Interviewer: The target is a fimbrial protein, with this sequence: MYMGKKLLLATAMAVIVSGAAFADDQGSGKITFKGIVIDAPCSIAPDSVDKEVDLGEVTTAVINANKKSTPVPVDINLENCQLDDPADETDTPITKVDVTFTSAATDAADTSLMSNTYASGAQNVGVRLLDNAESAITLGEANEVELLAGSTTQTLHFKAVMEVPTGKTATAGQVEATANYVLMYK

The starting minibinder is: QSPKEQAQEGFALAEKLYKELKEEGDKQIVRIFKHMYDESKKAKSQRRKLRDIRHAIRVAQEYLEEQAQ

Modelled complex:
């Protein structure tokens, strides 16, 4: 009486679900699959879509003397590239990509130095993006990279450093900064 | 609707978004959007123009949505 009535009434819908009793015995879960289909000549490799870069460690003595840590590679991997565009004969093959970096948190005196956003972290240390020749990147400015013709994979090479703002002295602590990037193929 | 007409509508929307971005004041997003707009205009085919301007529009719209939160 109890189970029959409650099942029929409460779960008039059914349930399927309810499964309550048999869920207790064996467990159940959800798997979510996410992705995107884009109109672009390359895909961004999964590990480059939401990339984390370990800048390593630098001592306060070293970074305060040198003002910068040792550069660390920041590679954006592109895959499944088709750089030819046969759909319209007036178009030429894609040979280049503009990479533009932005960050919501930057130094007040140097808007291309990303601020440390780690709560109670290192003071007076930011993060600077560099091109492959180790020249400083201006946030919001396009950085043009040549693509390898005929290659289905491409690697866009950048670097990053921790950096002490001019006239400041860094303290020890964690460092975290975030940039977004946008690609424009041409 | 033809690819040419779709591209024209895209550029018209992009011009409205550019004015809104300039009022929001972030120099980084204004600079990147202007660059993307200019490169889209340089594309030779209407298909590529449309692809590129839609990309610029998406970048601007995502930024503006984040600012509204």
């Amino acid at each position: 009486m109890y189970m029959g009535k409650k099942l029929l009434l409460a779960t008039a819908m059914a349930v399927i679900v309810s499964g309550a009793a048999f869920a207790d015995d064996q467990g159940s879960g959800k798997i979510t699959f996410k992705g995107i289909v884009i109109d672009a000549p390359c895909s961004i490799a999964p590990d480059s879509v939401d990339k984390e870069v370990d800048l390593g460690e630098v001592t306060t003595a070293v970074i305060n003397a040198n003002k910068k840590s040792t550069p660390v590679p920041v590679d954006i991997n592109l895959e499944n590239c088709q750089l030819d565009d046969p759909a319209d004969e007036t178009d030429t093959p894609i040979t280049k990509v503009d990479v533009t970096f932005t960050s919501a948190a930057t130094d007040a005196a140097d808007t291309s130095l990303m601020s440390n956003t780690y709560a109670s972290g290192a003071q007076n240390v930011g993060v600077r993006l560099l091109d492959n020749a180790e020249s400083a990147i201006t946030l919001g400015e396009a950085n043009e990279v040549e693509l390898l013709a005929g290659s289905t994979t491409q690697t866009l090479h950048f670097k990053a450093v921790m950096e002490v703002p001019t006239g400041k002295t860094a303290t020890a602590g964690q460092v975290e900064a975030t940039a977004n990037y946008v690609l424009m193929y041409k | 609707q033809s690819p040419k007409e779709q591209a024209q509508e895209g550029f018209a929307l992009a011009e409205k978004l550019y004015k809104e971005l300039k009022e929001e004041g972030d120099k980084q997003i204004v600079r990147i959007f202007k660059h993307m707009y200019d490169e889209s205009k340089k594309a030779k085919s209407q298909r590529r123009k449309l692809r590129d301007i839609r990309h610029a529009i998406r970048v601007a719209q995502e930024y503006l949505e984040e600012q509204a939160q």

Where do they meet?

Designer: The binder's second and third helices lie against target strands bearing Thr100, Val182 and Met184, and reach an acidic target loop around Asp85 to Asp91. All structures and outcomes here are computed, not measured.

Interviewer: The binder's Asp52 rests against target Met184, while its Ile57 has no steady contact. Suppose we mutate aspartate 52 to asparagine and isoleucine 57 to valine. What happens?

Designer: Binding would likely improve, making this the best design so far. Asn52 still meets Met184, Val57 stays uninvolved, and binder Glu39 gains a salt bridge to target Lys186. Shedding a negative charge may suit this acidic target, though this variant cannot separate the mutations.

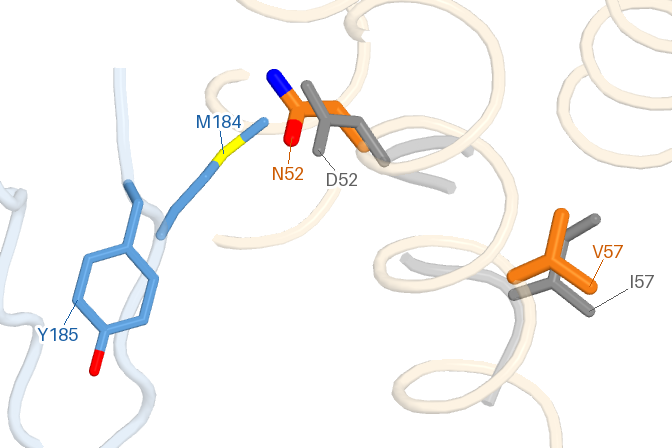
Aspartate 52 to asparagine and isoleucine 57 to valine, with Met184 and Tyr185; old side chains are gray, new ones orange and target residues blue. Only one of the repeated predictions is pictured each time, with dashes for its possible hydrogen bonds; the text follows the consensus of the predictions, so the two can differ.

Interviewer: Does returning asparagine 52 to aspartate, beside target Met184, push affinity up or down?

Designer: Down, by prediction. The Met184 contact survives, but the bridge to Lys186 goes. This isolates position 52, where a neutral amide probably sits more comfortably than a charge beside methionine. Asn52 stays.

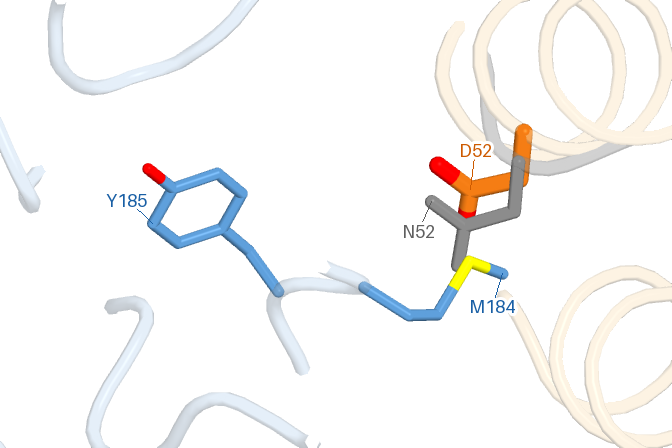
Asparagine 52 to aspartate, with target Met184 and Tyr185.

Interviewer: Binder His35 hydrogen-bonds to target Asp98 and touches Ala142; Gln46 bonds through its backbone to target Glu89. Does mutating histidine 35 to tyrosine and glutamine 46 to arginine impair binding?

Designer: Yes, predicted binding is impaired. Both positions keep those contacts, although the Lys186 bridge is lost. Tyrosine's bulk may be awkward, but either mutation could be responsible.

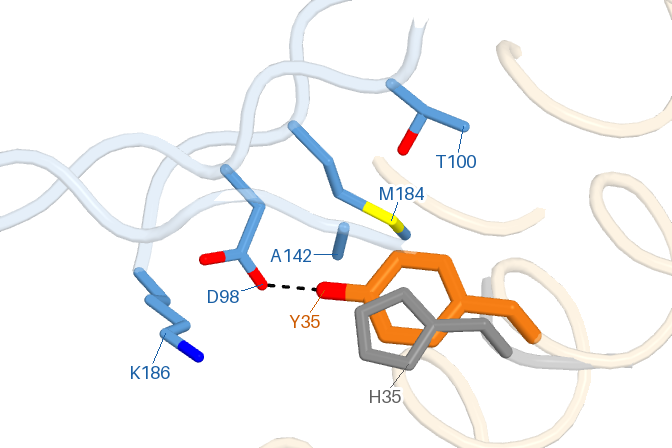
Histidine 35 to tyrosine, near target Asp98, Ala142 and Lys186.

Interviewer: Binder Met36 lies across target Val182 and Met184. What if we change methionine 36 to glutamine?

Designer: Binding would probably weaken. Gln36 keeps only Met184, and a polar tip seems a poor match for this hydrophobic patch.

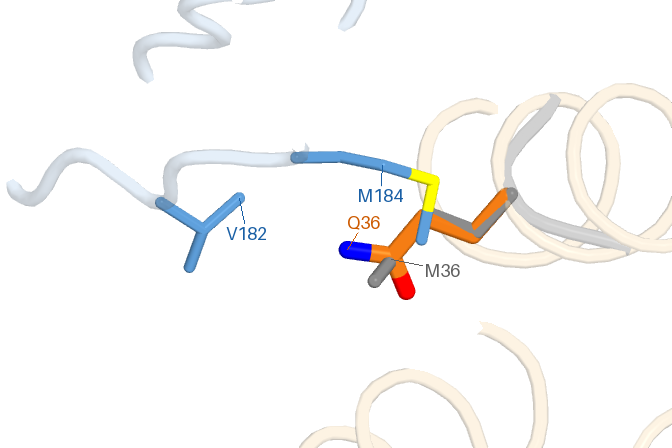
Methionine 36 to glutamine, with target Val182 and Met184.

Interviewer: Binder Arg48 pairs with target Asp88, bonds to the backbone of Thr92 and Pro93, and touches Ile94. Arg51 pairs with target Asp85 and touches Asp39. Which way do arginine 48 to aspartate and arginine 51 to leucine move affinity?

Designer: Sharply down in the prediction, with no reliable bound arrangement. Removing positive charges and adding a negative one probably sets the binder against the acidic loop, though neither mutation can be singled out.

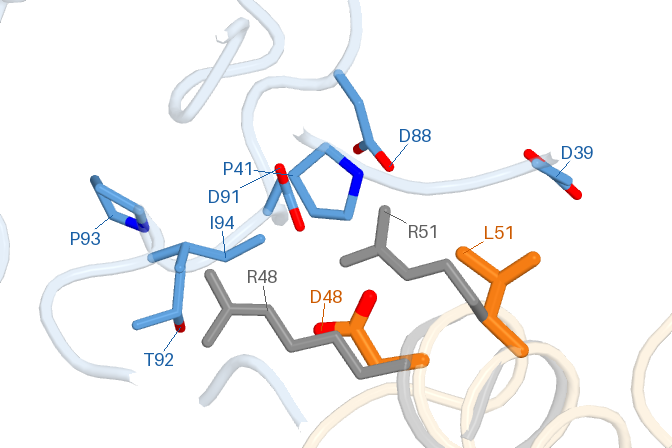
Arginine 48 to aspartate and arginine 51 to leucine, near target Asp39, Asp88 and Thr92.

Interviewer: Binder Ile32 touches target Thr100. Does isoleucine 32 to leucine impair binding?

Designer: No, it improves predicted binding, and this becomes the best design so far. Leu32 touches Val182 as well as Thr100. Its shape may fit better, and leucine generally suits helices better than isoleucine.

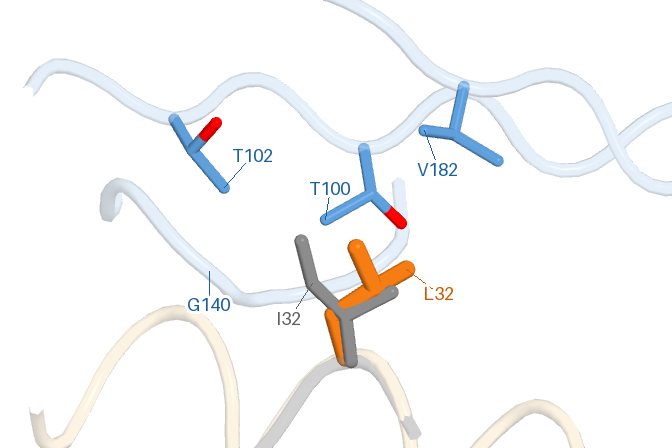
Isoleucine 32 to leucine, with target Thr100 and Val182.

Interviewer: Binder Ile29 leans on target Thr102. Suppose we shorten isoleucine 29 to valine?

Designer: Probably little change at all. Val29 has no steady contact, suggesting that touching Thr102 from here adds little. We keep isoleucine.

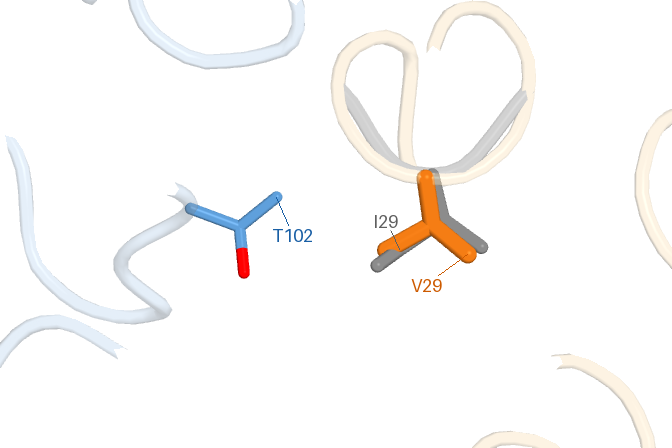
Isoleucine 29 to valine, beside target Thr102.

Interviewer: I'd welcome your opinion on histidine 35 to lysine, where the histidine meets target Asp98 and Ala142. Up or down?

Designer: Neither, the prediction suggests. Lys35 keeps Ala142, loses the Asp98 hydrogen bond and approaches the like-charged Lys186. That bond appears dispensable, but with no gain, histidine stays.

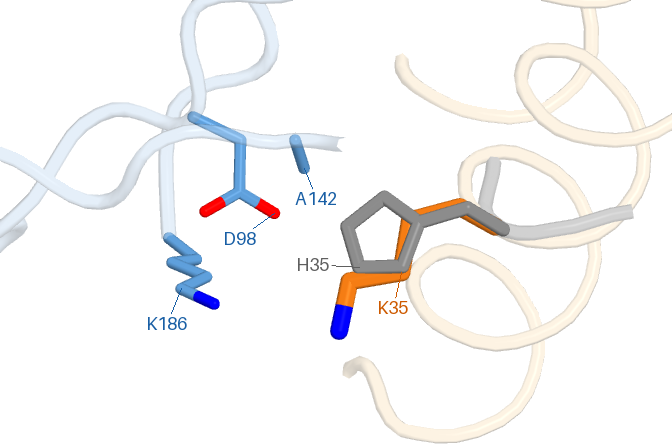
Histidine 35 to lysine, with target Asp98, Ala142 and Lys186.

Interviewer: Binder Ser40 grazes target Met184. Ser45, in the binder's loop, hydrogen-bonds to target Asp88 and touches Glu89 and Thr90. Do serine 40 to isoleucine and serine 45 to arginine impair binding?

Designer: Yes, the predicted loss is large. Ile40 finds no steady partner, Arg45 engages only Thr90, and binder Gln46 loses its bond to Glu89. Arginine may crowd the loop despite its attractive charge, but Ile40 could also be the cause.

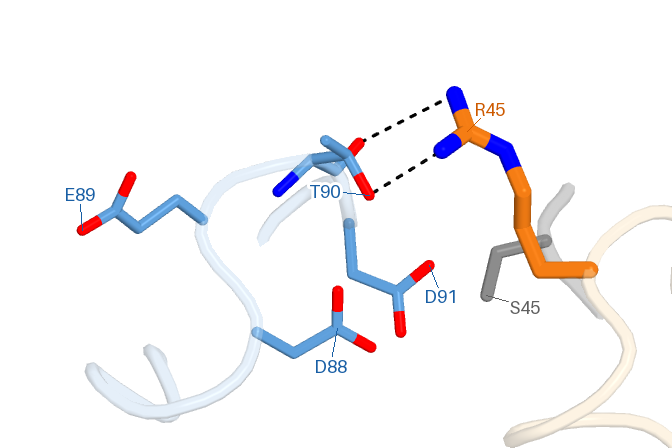
Serine 45 to arginine, beside target Asp88, Glu89 and Thr90.

Interviewer: Binder Gln28 bonds to the backbone of target Ser103 and touches Thr102, Leu139 and Gly140. What would glutamine 28 to asparagine do?

Designer: It would probably weaken binding. Asn28 bonds to the backbone of Thr111 instead and loses Thr102. The shorter side chain apparently cannot span the same site.

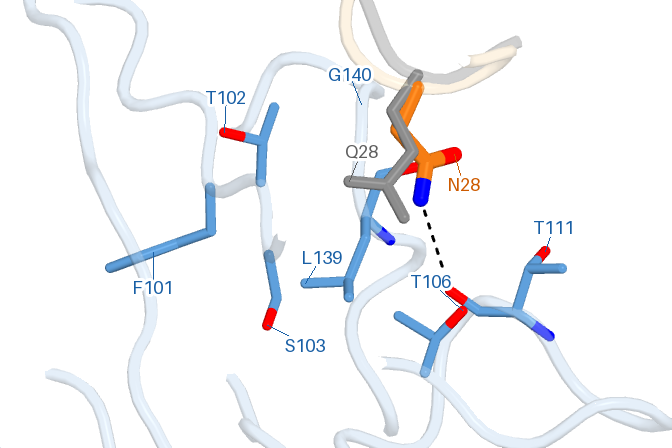
Glutamine 28 to asparagine, near target Thr102, Ser103 and Thr111.

Interviewer: Binder Arg47 forms salt bridges with target Asp39 and Asp85, and touches Ala87 and Asp88. Does arginine 47 to glutamine raise or lower affinity?

Designer: Neither, as modelled, so arginine remains. Gln47 merely brushes Ala87 and Asp88. The lost bridges evidently add little, perhaps because the neighbouring arginines supply enough charge.

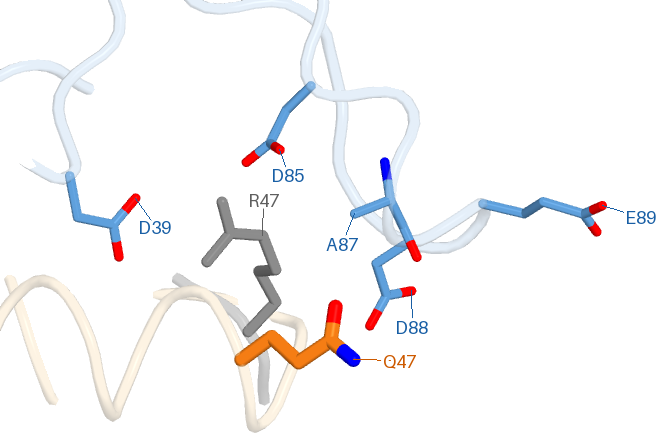
Arginine 47 to glutamine, near target Asp39, Asp85, Ala87 and Asp88.

Interviewer: Does leucine 32 to alanine impair binding, where the leucine covers target Thr100 and Val182?

Designer: No, predicted binding is left intact, and we retain leucine. Ala32 loses both contacts but forms a backbone hydrogen bond with target Gly140. So leucine's advantage may owe less to packing than to removing isoleucine's branch near the helix backbone.

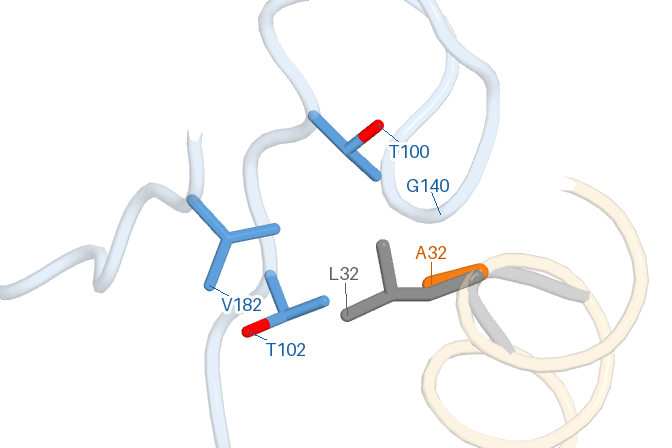
Leucine 32 to alanine, with target Thr100, Gly140 and Val182.

Interviewer: Suppose methionine 36, spanning target Val182 and Met184, becomes valine?

Designer: Binding would likely weaken. Like glutamine, valine keeps only Met184. The position seems to need length as well as hydrophobicity.

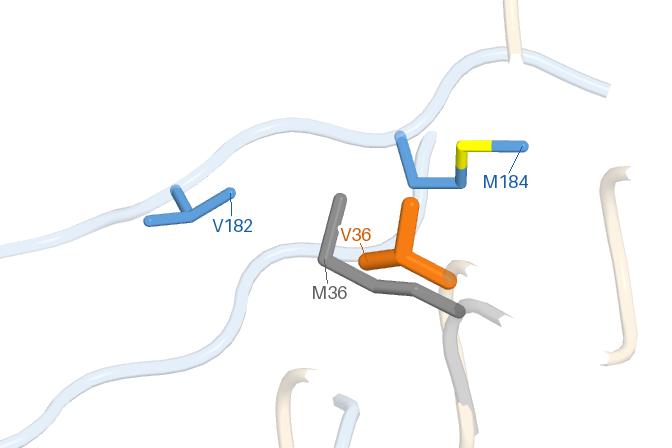
Methionine 36 to valine, with target Val182 and Met184.

Interviewer: Binder Arg31 bonds to the backbone of target Leu139 and touches Gly140 and Glu141. Does arginine 31 to proline push affinity up or down?

Designer: Neither direction is predicted, so arginine stays. Pro31 only skims Gly140, while binder Leu32 gains a backbone bond to it, perhaps compensating. The Lys186 bridge also goes, so losing it cannot by itself explain the earlier declines.

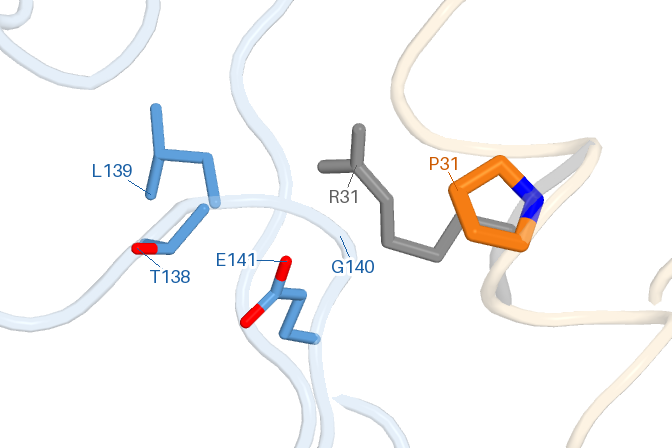
Arginine 31 to proline, near target Leu139, Gly140 and Glu141.

Interviewer: Binder Ser45 bonds to target Asp88, and Arg47 pairs with target Asp39 and Asp85. Do serine 45 to tyrosine and arginine 47 to lysine impair binding?

Designer: Yes, according to the prediction. Tyr45 engages Thr90 and Asp91 instead, Lys47 makes only glancing contact, and binder Arg48 loses its bridge to Asp88. Since glutamine is tolerated at 47, I suspect tyrosine's bulk, though it is not isolated.

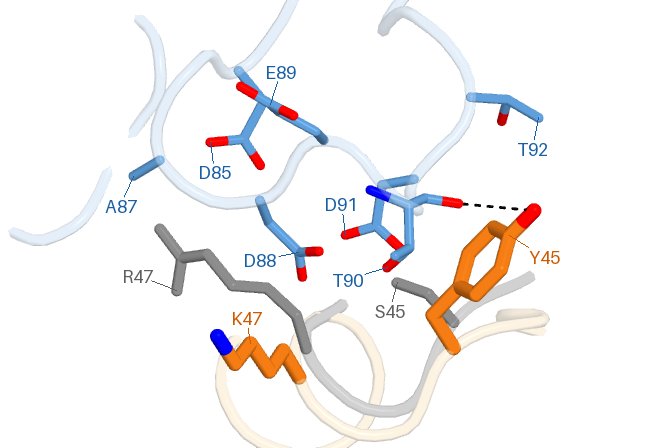
Serine 45 to tyrosine and arginine 47 to lysine, near target Asp85, Asp88, Thr90 and Asp91.

Interviewer: Which design is best overall?

Designer: The one carrying Leu32, Asn52 and Val57, predicted to bind far better than the start: QSPKEQAQEGFALAEKLYKELKEEGDKQIVRLFKHMYDESKKAKSQRRKLRNIRHAVRVAQEYLEEQAQ

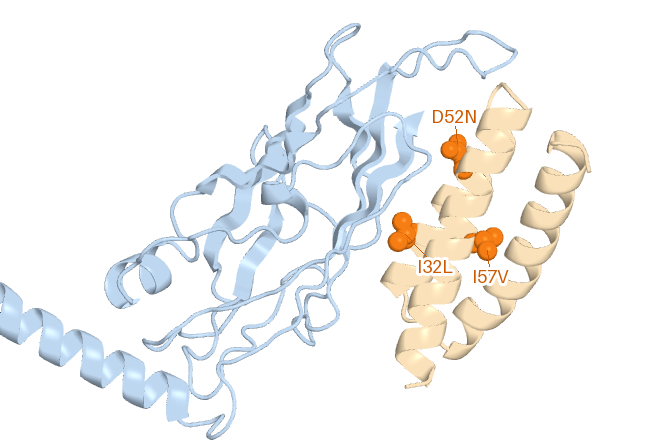
The final complex, target pale blue and binder pale orange, with side chains that differ from the start as orange spheres.

Interviewer: What does this target want from a binder?

Designer: On the strands, the predictions favor a long hydrophobic side chain at binder position 36 over target Val182 and Met184, neutral asparagine at 52, and glutamine's reach at 28. At 32, leucine or alanine appears preferable to isoleucine.

At the acidic loop, they favor keeping the arginines at 48 and 51 and probably a small residue at 45, though that evidence comes from paired mutations. Positions 29, 31, 35 and 47 each tolerate a substitution. Avoid negative charge at 52 and probably 48, shortening 28, and polar or short side chains at 36.